The starting design is a nanobody with no confidently predicted way of sitting on its target, an ABM domain-containing protein from Rhodobacterales. Every structure and binding outcome described here is computed rather than measured.

Target: MKYYVTTTWKHKNQIDRVKMENLLASYKGSNPSVIDTIWFKIDDYTHGAIVTFTSEEEYLKNKHLHQKVREESSKSEQVTMIREEVGNQIAVLSEL

Starting design: EVQLVESGGGLVQAGGSLRLSCVASGIDISRSALAWYRQPPGNERDWVATIIAIYSLYADSVKGRFTVSRDNAKNTLYLQMNSLEPEDTATYYCWDYSHEIWGQGTLVTVSS

In silico complex, binder last:
């Protein structure tokens, strides 16, 4: 059962779309438990993220790694997490 | 077949340096999340360092002394270990998160 992690991030500097795309691309293929990662702009200094995992078990298995990456990326990208919500999938319209 | 083979371990005096290598075959390490772990004698494996995306992550006990890097052309992960201490004595393993495989390990002994 797919597992979702949704987060919201505040940026010290104005969001640069190209920089964000390049950073996201650097993660491609790095974690087989991640089905997809979506970053979207909320405003010029705030972005949201949706990460889909293959299961809650797979998310928990590598949670230490995810936390370490967040710590490092928060420093280097000068961002702060202001919200996190997690849960198992109920339904996806495109799968119906 | 996916394989990881560590090398570069040996005997070194405290304060010395070593560079460990982990040669990968059957995978492309350029996009992989890879780690170094170590197992001190009589203890469990402890996390040392991870390279993922553009980031390098370190256990607090090795920050500032160890550097993880990779050479994509050689399909090789490195661990540069400086200012070695007797507490760094362990068998060092590389780990690939994607395939969930370990290398065979390379022994590092740091004498006082």
């Amino acid at each position: 059962m797919k597992y979702y992690v949704t987060t919201t991030w505040k940026h010290k500097n104005q969001i640069d779309r190209v920089k964000m795309e390049n950073l996201l691309a650097s993660y491609k293929g790095s974690n087989p438990s991640v089905i997809d990662t979506i970053w979207f702009k909320i405003d010029d200094y705030t972005h949201g993220a949706i990460v889909t995992f293959t299961s809650e078990e797979e998310y928990l298995k590598n949670k230490h790694l995810h936390q370490k990456v967040r710590e490092e990326s928060s420093k280097s990208e000068q961002v702060t997490m202001i919200r996190e919500e997690v849960g198992n999938q109920i339904a996806v319209l495109s799968e119906l | 077949e996916v394989q990881l083979v560590e090398s570069g371990g040996g005997l070194v005096q405290a304060g010395g340096s070593l560079r460990l290598s982990c040669v990968a075959s059957g995978i492309d390490i350029s996009r992989s999340a890879l780690a170094w772990y170590r197992q001190p004698p009589g203890n469990e494996r402890d996390w040392v360092a991870t390279i993922i995306a553009i980031y390098s992550l370190y256990a607090d006990s090795v920050k500032g002394r160890f550097t993880v890097s990779r050479d994509n052309a050689k399909n090789t992960l490195y661990l540069q270990m400086n200012s070695l201490e007797p507490e760094d004595t362990a068998t060092y393993y590389c780990w690939d998160y994607s395939h969930e495989i370990w290398g065979q390990g390379t022994l590092v002994t740091v004498s006082s």

Residues are numbered sequentially along each chain, not by an antibody scheme. Each substitution is made in the binder and judged against the working design, the best so far, which is initially the starting design.

## Design 1

Q: CDR2 residues Ile52 and Ala53 have no established contacts. With Ile52→Leu/Ala53→Ser, would predicted binding suffer?

A: Yes, it would. The binder still lacks a reliable pose, so contacts cannot explain the decline, and neither substitution can be singled out.

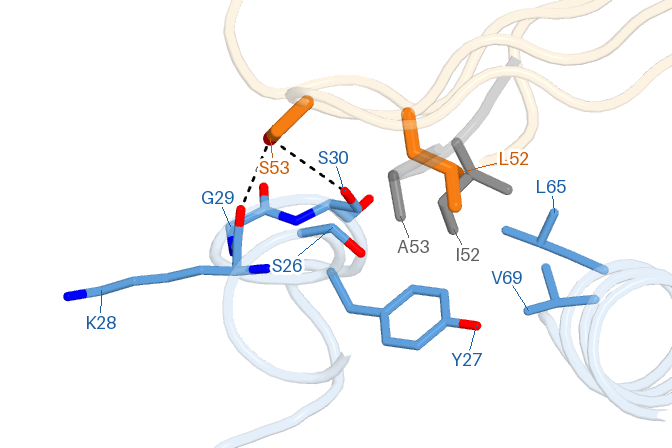
Ile52→Leu/Ala53→Ser near target Tyr27, Ser30 and Val69, with old side chains gray, new ones orange and target residues blue. These views use one predicted model apiece and draw its polar contacts as dashes; the text counts only contacts that most of the models share.

## Design 2

Q: If we swap in Ile52→Tyr, where no partner is yet known, does the modelled hold change?

A: Yes, it weakens. The larger aromatic side chain brings no dependable placement, leaving the cause open.

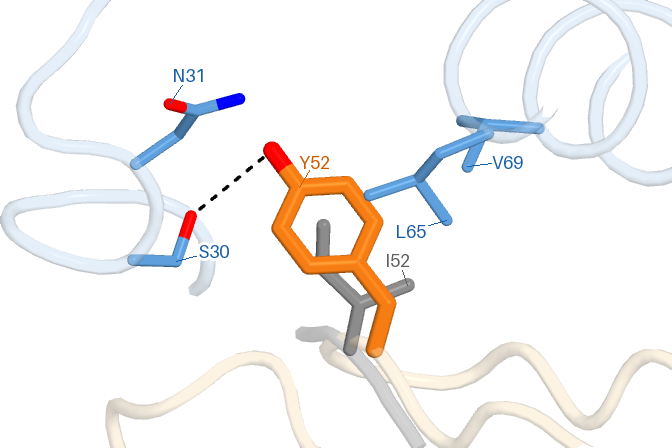
Ile52→Tyr with target Ser30, Leu65 and Val69.

## Design 3

Q: Thr50, also in CDR2, has no assigned contacts. Is my colleague right to expect poorer binding from Thr50→Arg?

A: Yes, the prediction agrees. This long, positively charged side chain leaves the pose unresolved.

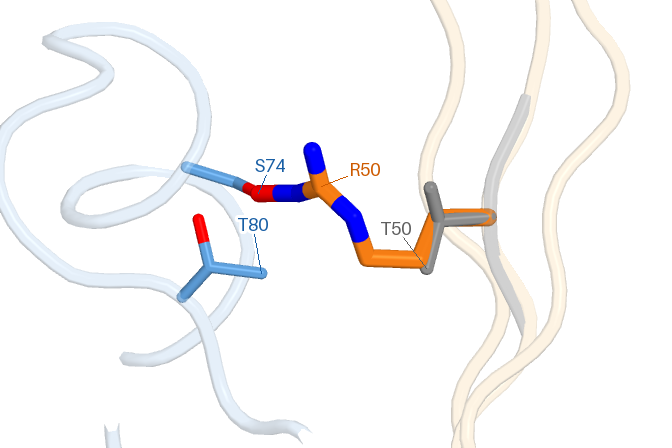
Thr50→Arg near target Ser74 and Thr80, with the old binder laid onto the new pose.

## Design 4

Q: CDR2 residues Tyr55 and Leu57 likewise lack known partners. Would I regret ordering Tyr55→Ile/Leu57→Ile?

A: Probably; predicted binding gets worse. No trustworthy interface emerges to show why, and the starting design stays.

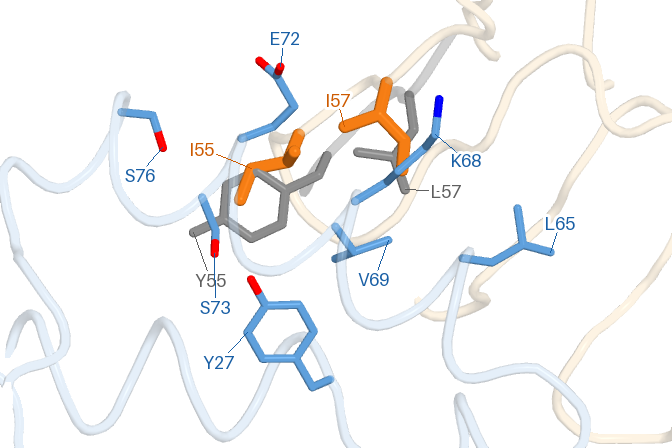
Tyr55→Ile/Leu57→Ile with target Tyr27, Val69 and Glu72.

## Design 5

Q: Tyr97 in CDR3 has no defined contacts. Up, down or flat: predicted binding after Tyr97→Met?

A: Up, and this becomes the working design. The binder now takes a confident pose, with Met97 against Asn62 and Leu65 of a target helix. Flexible, nonpolar methionine may fit where a rigid ring could not.

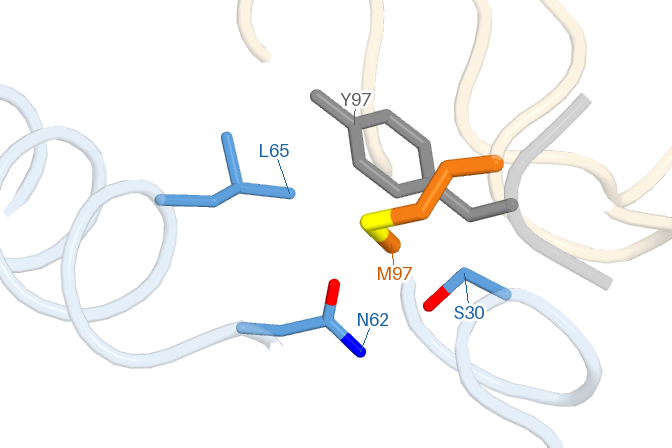
Tyr97→Met with target Asn62 and Leu65.

## Design 6

Q: Ile52 now rests against target Val69. If Ile52→Tyr were made in this setting, would predicted binding suffer?

A: Yes, severely, and the pose becomes uncertain again. The spot beside Val69 may be shaped for a compact, branched side chain.

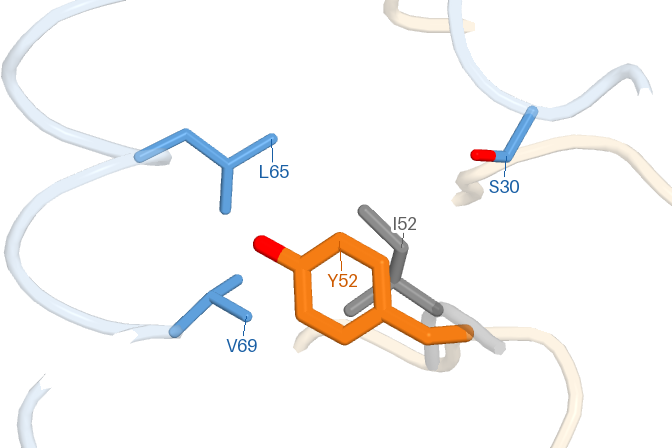
Ile52→Tyr laid onto the earlier pose, with target Ser30, Leu65 and Val69.

## Design 7

Q: Leu57 lies against target Lys68, Val69 and Glu72. Does Leu57→Val change the modelled hold?

A: Not really, so it is not kept. Valine reaches the same three residues, suggesting that a shorter nonpolar group suffices. Elsewhere, binder Ala33 meets target Ser30, binder Ser98 hydrogen-bonds to the target's Gly29 backbone, and binder Arg31 loses contact with target Lys28 and Gly29.

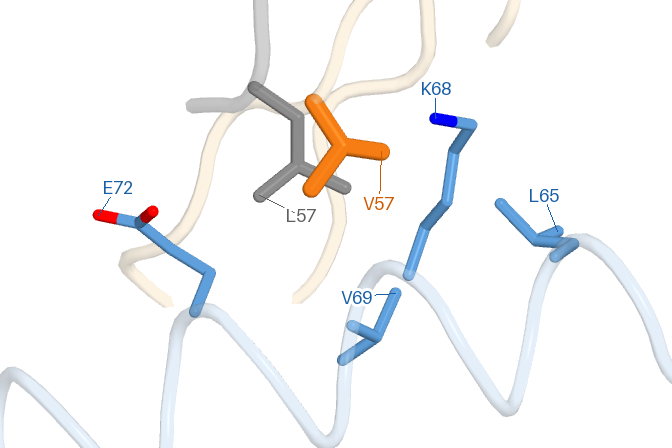
Leu57→Val with target Lys68, Val69 and Glu72.

## Design 8

Q: Arg31 in CDR1 touches target Gly29 and the like-charged Lys28, and shares a backbone hydrogen bond with target Ser30. Tyr55 contacts target Leu23, Tyr27, Glu72 and Ser73 and hydrogen-bonds to Glu77. Does Arg31→Ile/Tyr55→Phe bind more poorly, as my colleague expects?

A: Yes, far more poorly in the prediction, with no reliable pose. Phenylalanine lacks the hydroxyl that bonds to Glu77, which may matter, but either substitution could be responsible.

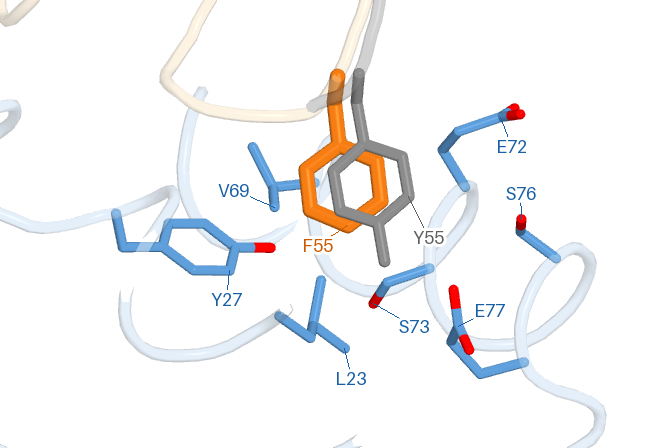
Tyr55→Phe laid onto the earlier pose, with target Leu23, Tyr27 and Glu77.

## Design 9

Q: Ile52 contacts target Val69, while Glu100 in CDR3 forms a salt bridge with target Lys61. Is Ile52→Thr/Glu100→Ile an order I'd regret?

A: Probably; computed binding falls sharply and the pose is no longer dependable. The pair makes a nonpolar contact more polar and removes a charged partner, and these effects cannot be separated.

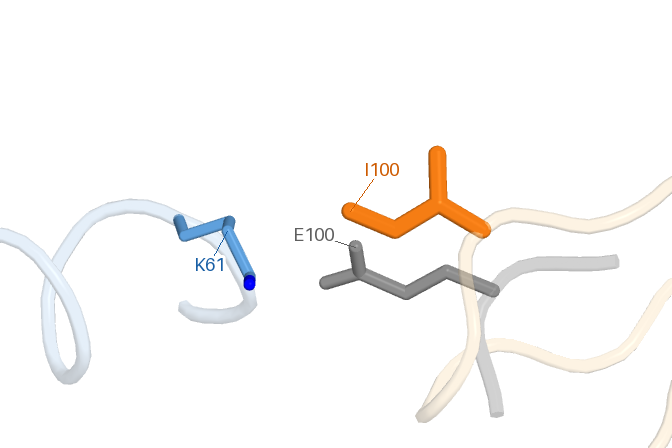
Glu100→Ile laid onto the earlier pose, with target Lys61.

## Design 10

Q: Arg31 lies along the target loop from Lys28 to Ser30. Up, down or flat: predicted binding after Arg31→Pro?

A: Far down, with no settled pose. Removing the positive charge beside Lys28 is not enough to help. Proline restricts the backbone and may distort CDR1.

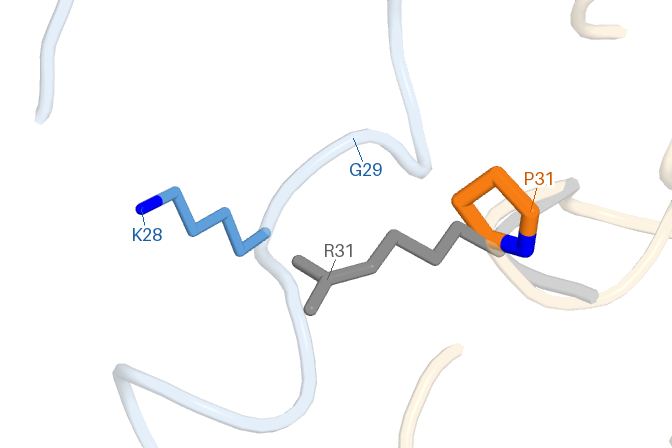
Arg31→Pro with target Lys28 and Gly29.

## Design 11

Q: Tyr55 spans target Leu23, Tyr27, Glu72 and Ser73 and bonds to Glu77. Would Tyr55→Ile hurt predicted binding?

A: Yes, greatly, and the placement becomes unreliable. Isoleucine has neither the broad ring nor the hydroxyl, so it probably cannot bridge these helical stretches.

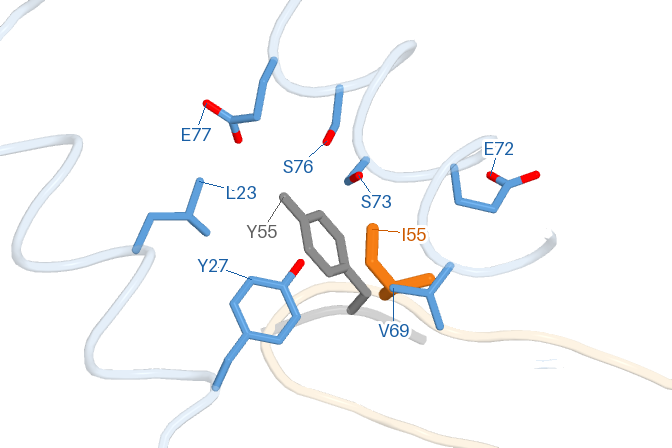
Tyr55→Ile with target Leu23, Tyr27, Ser73 and Glu77.

## Design 12

Q: Ser98 in CDR3 hydrogen-bonds to the backbone of target Ser30. If we swap in Ser98→Thr, is the modelled hold any different?

A: Yes, it weakens, and the pose is in doubt. Threonine keeps a hydroxyl, but its extra methyl may crowd the target loop.

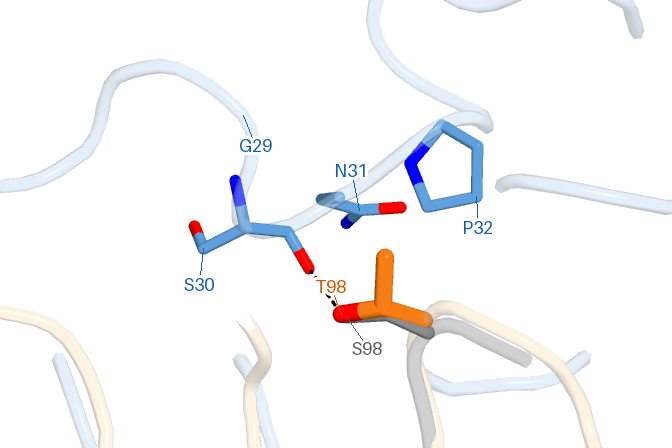
Ser98→Thr with target Gly29, Ser30 and Asn31.

## Design 13

Q: Tyr55 pairs with target Glu77 and lies against Leu23 and Tyr27, among others. My colleague expects Tyr55→Arg to bind more poorly; do you agree?

A: Yes, the predicted loss is large, and no convincing pose remains. Arginine could in principle pair with glutamate, but charge apparently cannot replace a fitted ring and hydroxyl.

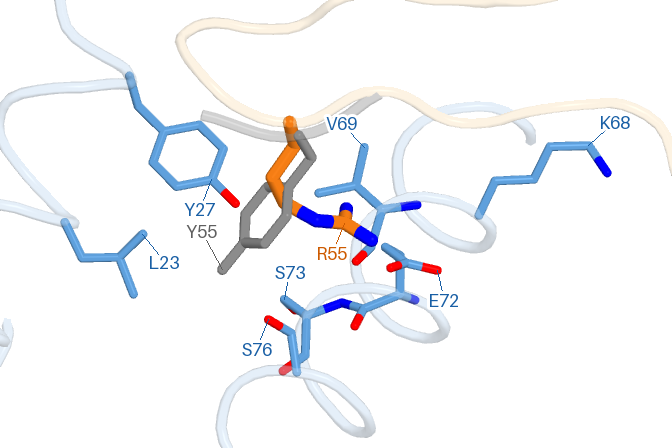
Tyr55→Arg laid onto the earlier pose, with target Leu23, Tyr27 and Glu72.

## Design 14

Q: Ile52 sits against target Val69. Would I regret ordering Ile52→Leu on its own?

A: Probably; predicted binding drops steeply and the pose turns uncertain. Leucine has the same size but branches farther from the backbone, so shape seems to matter here.

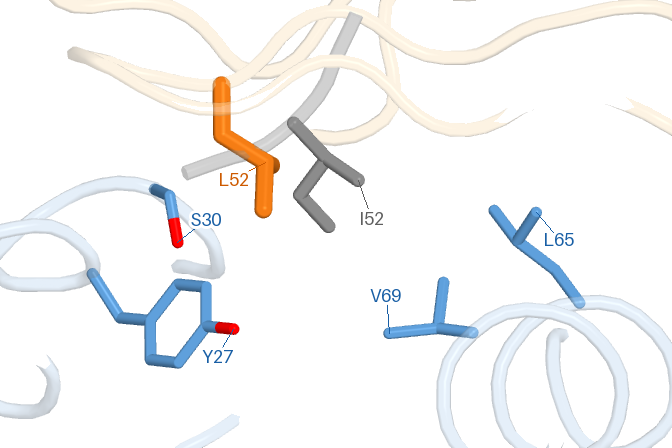
Ile52→Leu with target Tyr27, Ser30 and Val69.

## Design 15

Q: Thr50 only grazes target Leu65. Up, down or flat: predicted binding after Thr50→Leu?

A: Far up, and the substitution joins Met97 in the working design. Leu50 itself merely brushes target Val69. However, binder Trp47 now meets target Leu65, binder Ala33 meets target Ser30, and binder Ser98 bonds to the target's Gly29 backbone. Binder Arg31 loses its Gly29 contact, its Ser30 bond and its close approach to the charge on target Lys28.

A nonpolar residue here may seat its neighbours better. Design 7 showed similar loop changes without benefit, so those alone are unlikely to explain the gain.

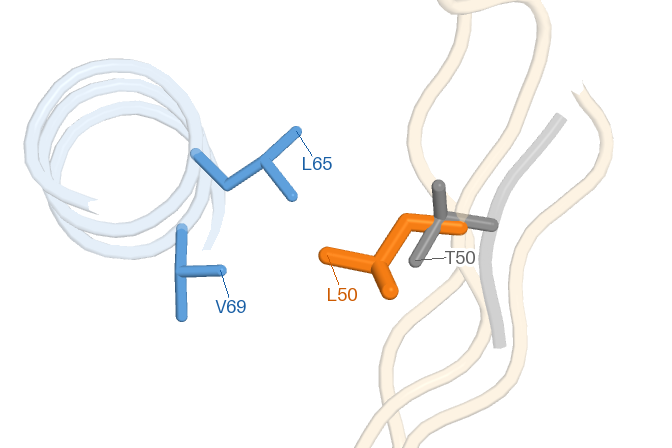
Thr50→Leu with target Leu65 and Val69.

## Design 16

Q: Ser98 now touches target Ser30 and hydrogen-bonds to the backbone at both Gly29 and Ser30. With Ser98→Asn, would predicted binding suffer?

A: Yes, badly. Asparagine keeps the Gly29 bond and contacts target Ser30 and Pro32, but loses the Ser30 bond. Like threonine, it may be too bulky to sit as serine does.

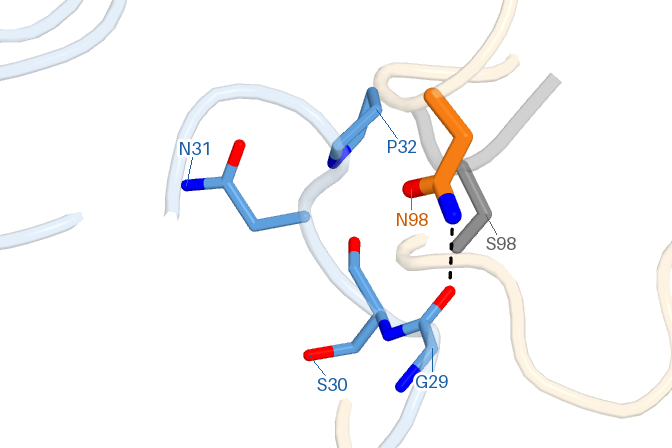
Ser98→Asn with target Gly29, Ser30 and Pro32.

## Design 17

Q: Ile52 now nestles among target Tyr27, Ser30 and Val69. Does Ile52→Met alter the modelled hold?

A: Yes, it weakens greatly, leaving no reliable pose. Methionine is nonpolar but unbranched, which again suggests a need for isoleucine's particular shape.

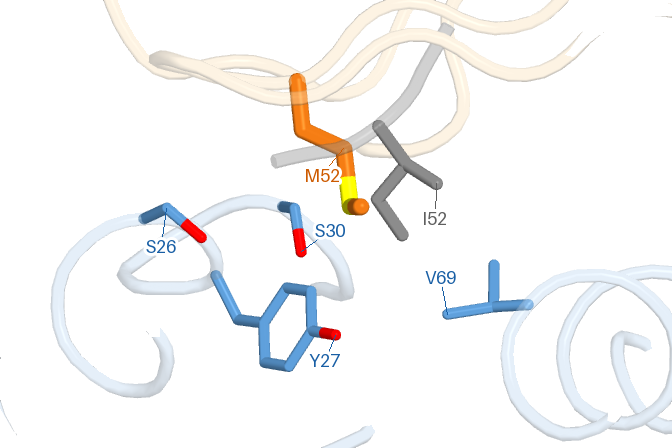
Ile52→Met with target Tyr27, Ser30 and Val69.

## Design 18

Q: Ser56 in CDR2 makes no lasting contact, while Leu57 touches target Lys68, Val69 and Glu72. Is my colleague right to expect poorer binding from Ser56→Asn/Leu57→Val?

A: No, predicted binding is stronger, and both are kept. Asn56 lightly touches target Glu72, Val57 retains leucine's partners, and binder Asp60 gains a salt bridge with target Lys68, which may contribute. Leu57→Val was neutral earlier, but in a different background, so neither substitution can claim the credit.

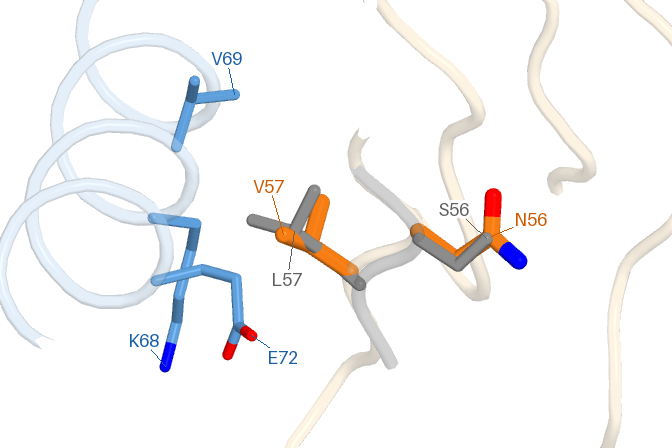
Ser56→Asn/Leu57→Val with target Lys68, Val69 and Glu72.

## The resulting binder

The best design overall carries Thr50→Leu/Ser56→Asn/Leu57→Val/Tyr97→Met. It has a confidently modelled interface and is predicted to bind far better than the starting design.

Its sequence: EVQLVESGGGLVQAGGSLRLSCVASGIDISRSALAWYRQPPGNERDWVALIIAIYNVYADSVKGRFTVSRDNAKNTLYLQMNSLEPEDTATYYCWDMSHEIWGQGTLVTVSS

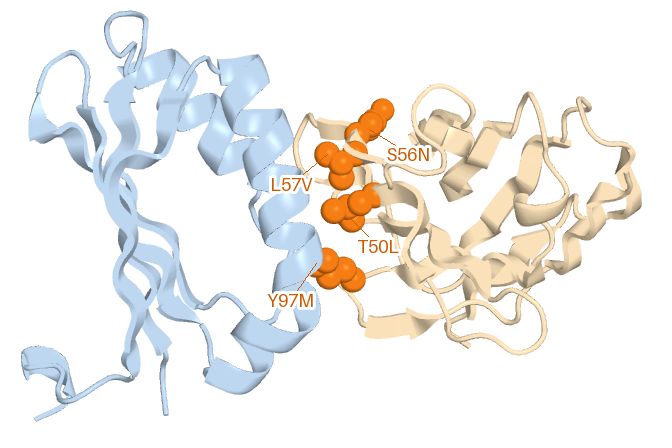
The whole final complex, target pale blue and binder pale orange, with side chains that differ from the start as orange spheres.

## What the target wants

The predictions favor a binder whose CDR2 covers the target's helices around Leu23, Tyr27 and Val69. Position 55 favors tyrosine, with its ring against these helices and its hydroxyl bonded to target Glu77. Position 52 favors isoleucine, position 50 favors nonpolar leucine over threonine, and position 57 accepts leucine or valine, the latter paired with Asn56 in the best design. Binder Ala53, Ile54 and framework Trp47 extend the packing.

Along the target loop from Gly29 to Pro32, the predictions favor a small serine at binder position 98 to bond with the backbone. Methionine is preferred to tyrosine at 97, where it ends up against target Asn31. Binder Asp60 and Glu100 form salt bridges with target Lys68 and Lys61, though neither is tested alone and Glu100 also lies near the like-charged target Glu58.

The predictions argue against reshaping Ile52, replacing Tyr55, enlarging Ser98, or placing proline at 31 or arginine at 50. Even substitutions as conservative as Ile52→Leu and Ser98→Thr lower computed binding to this surface.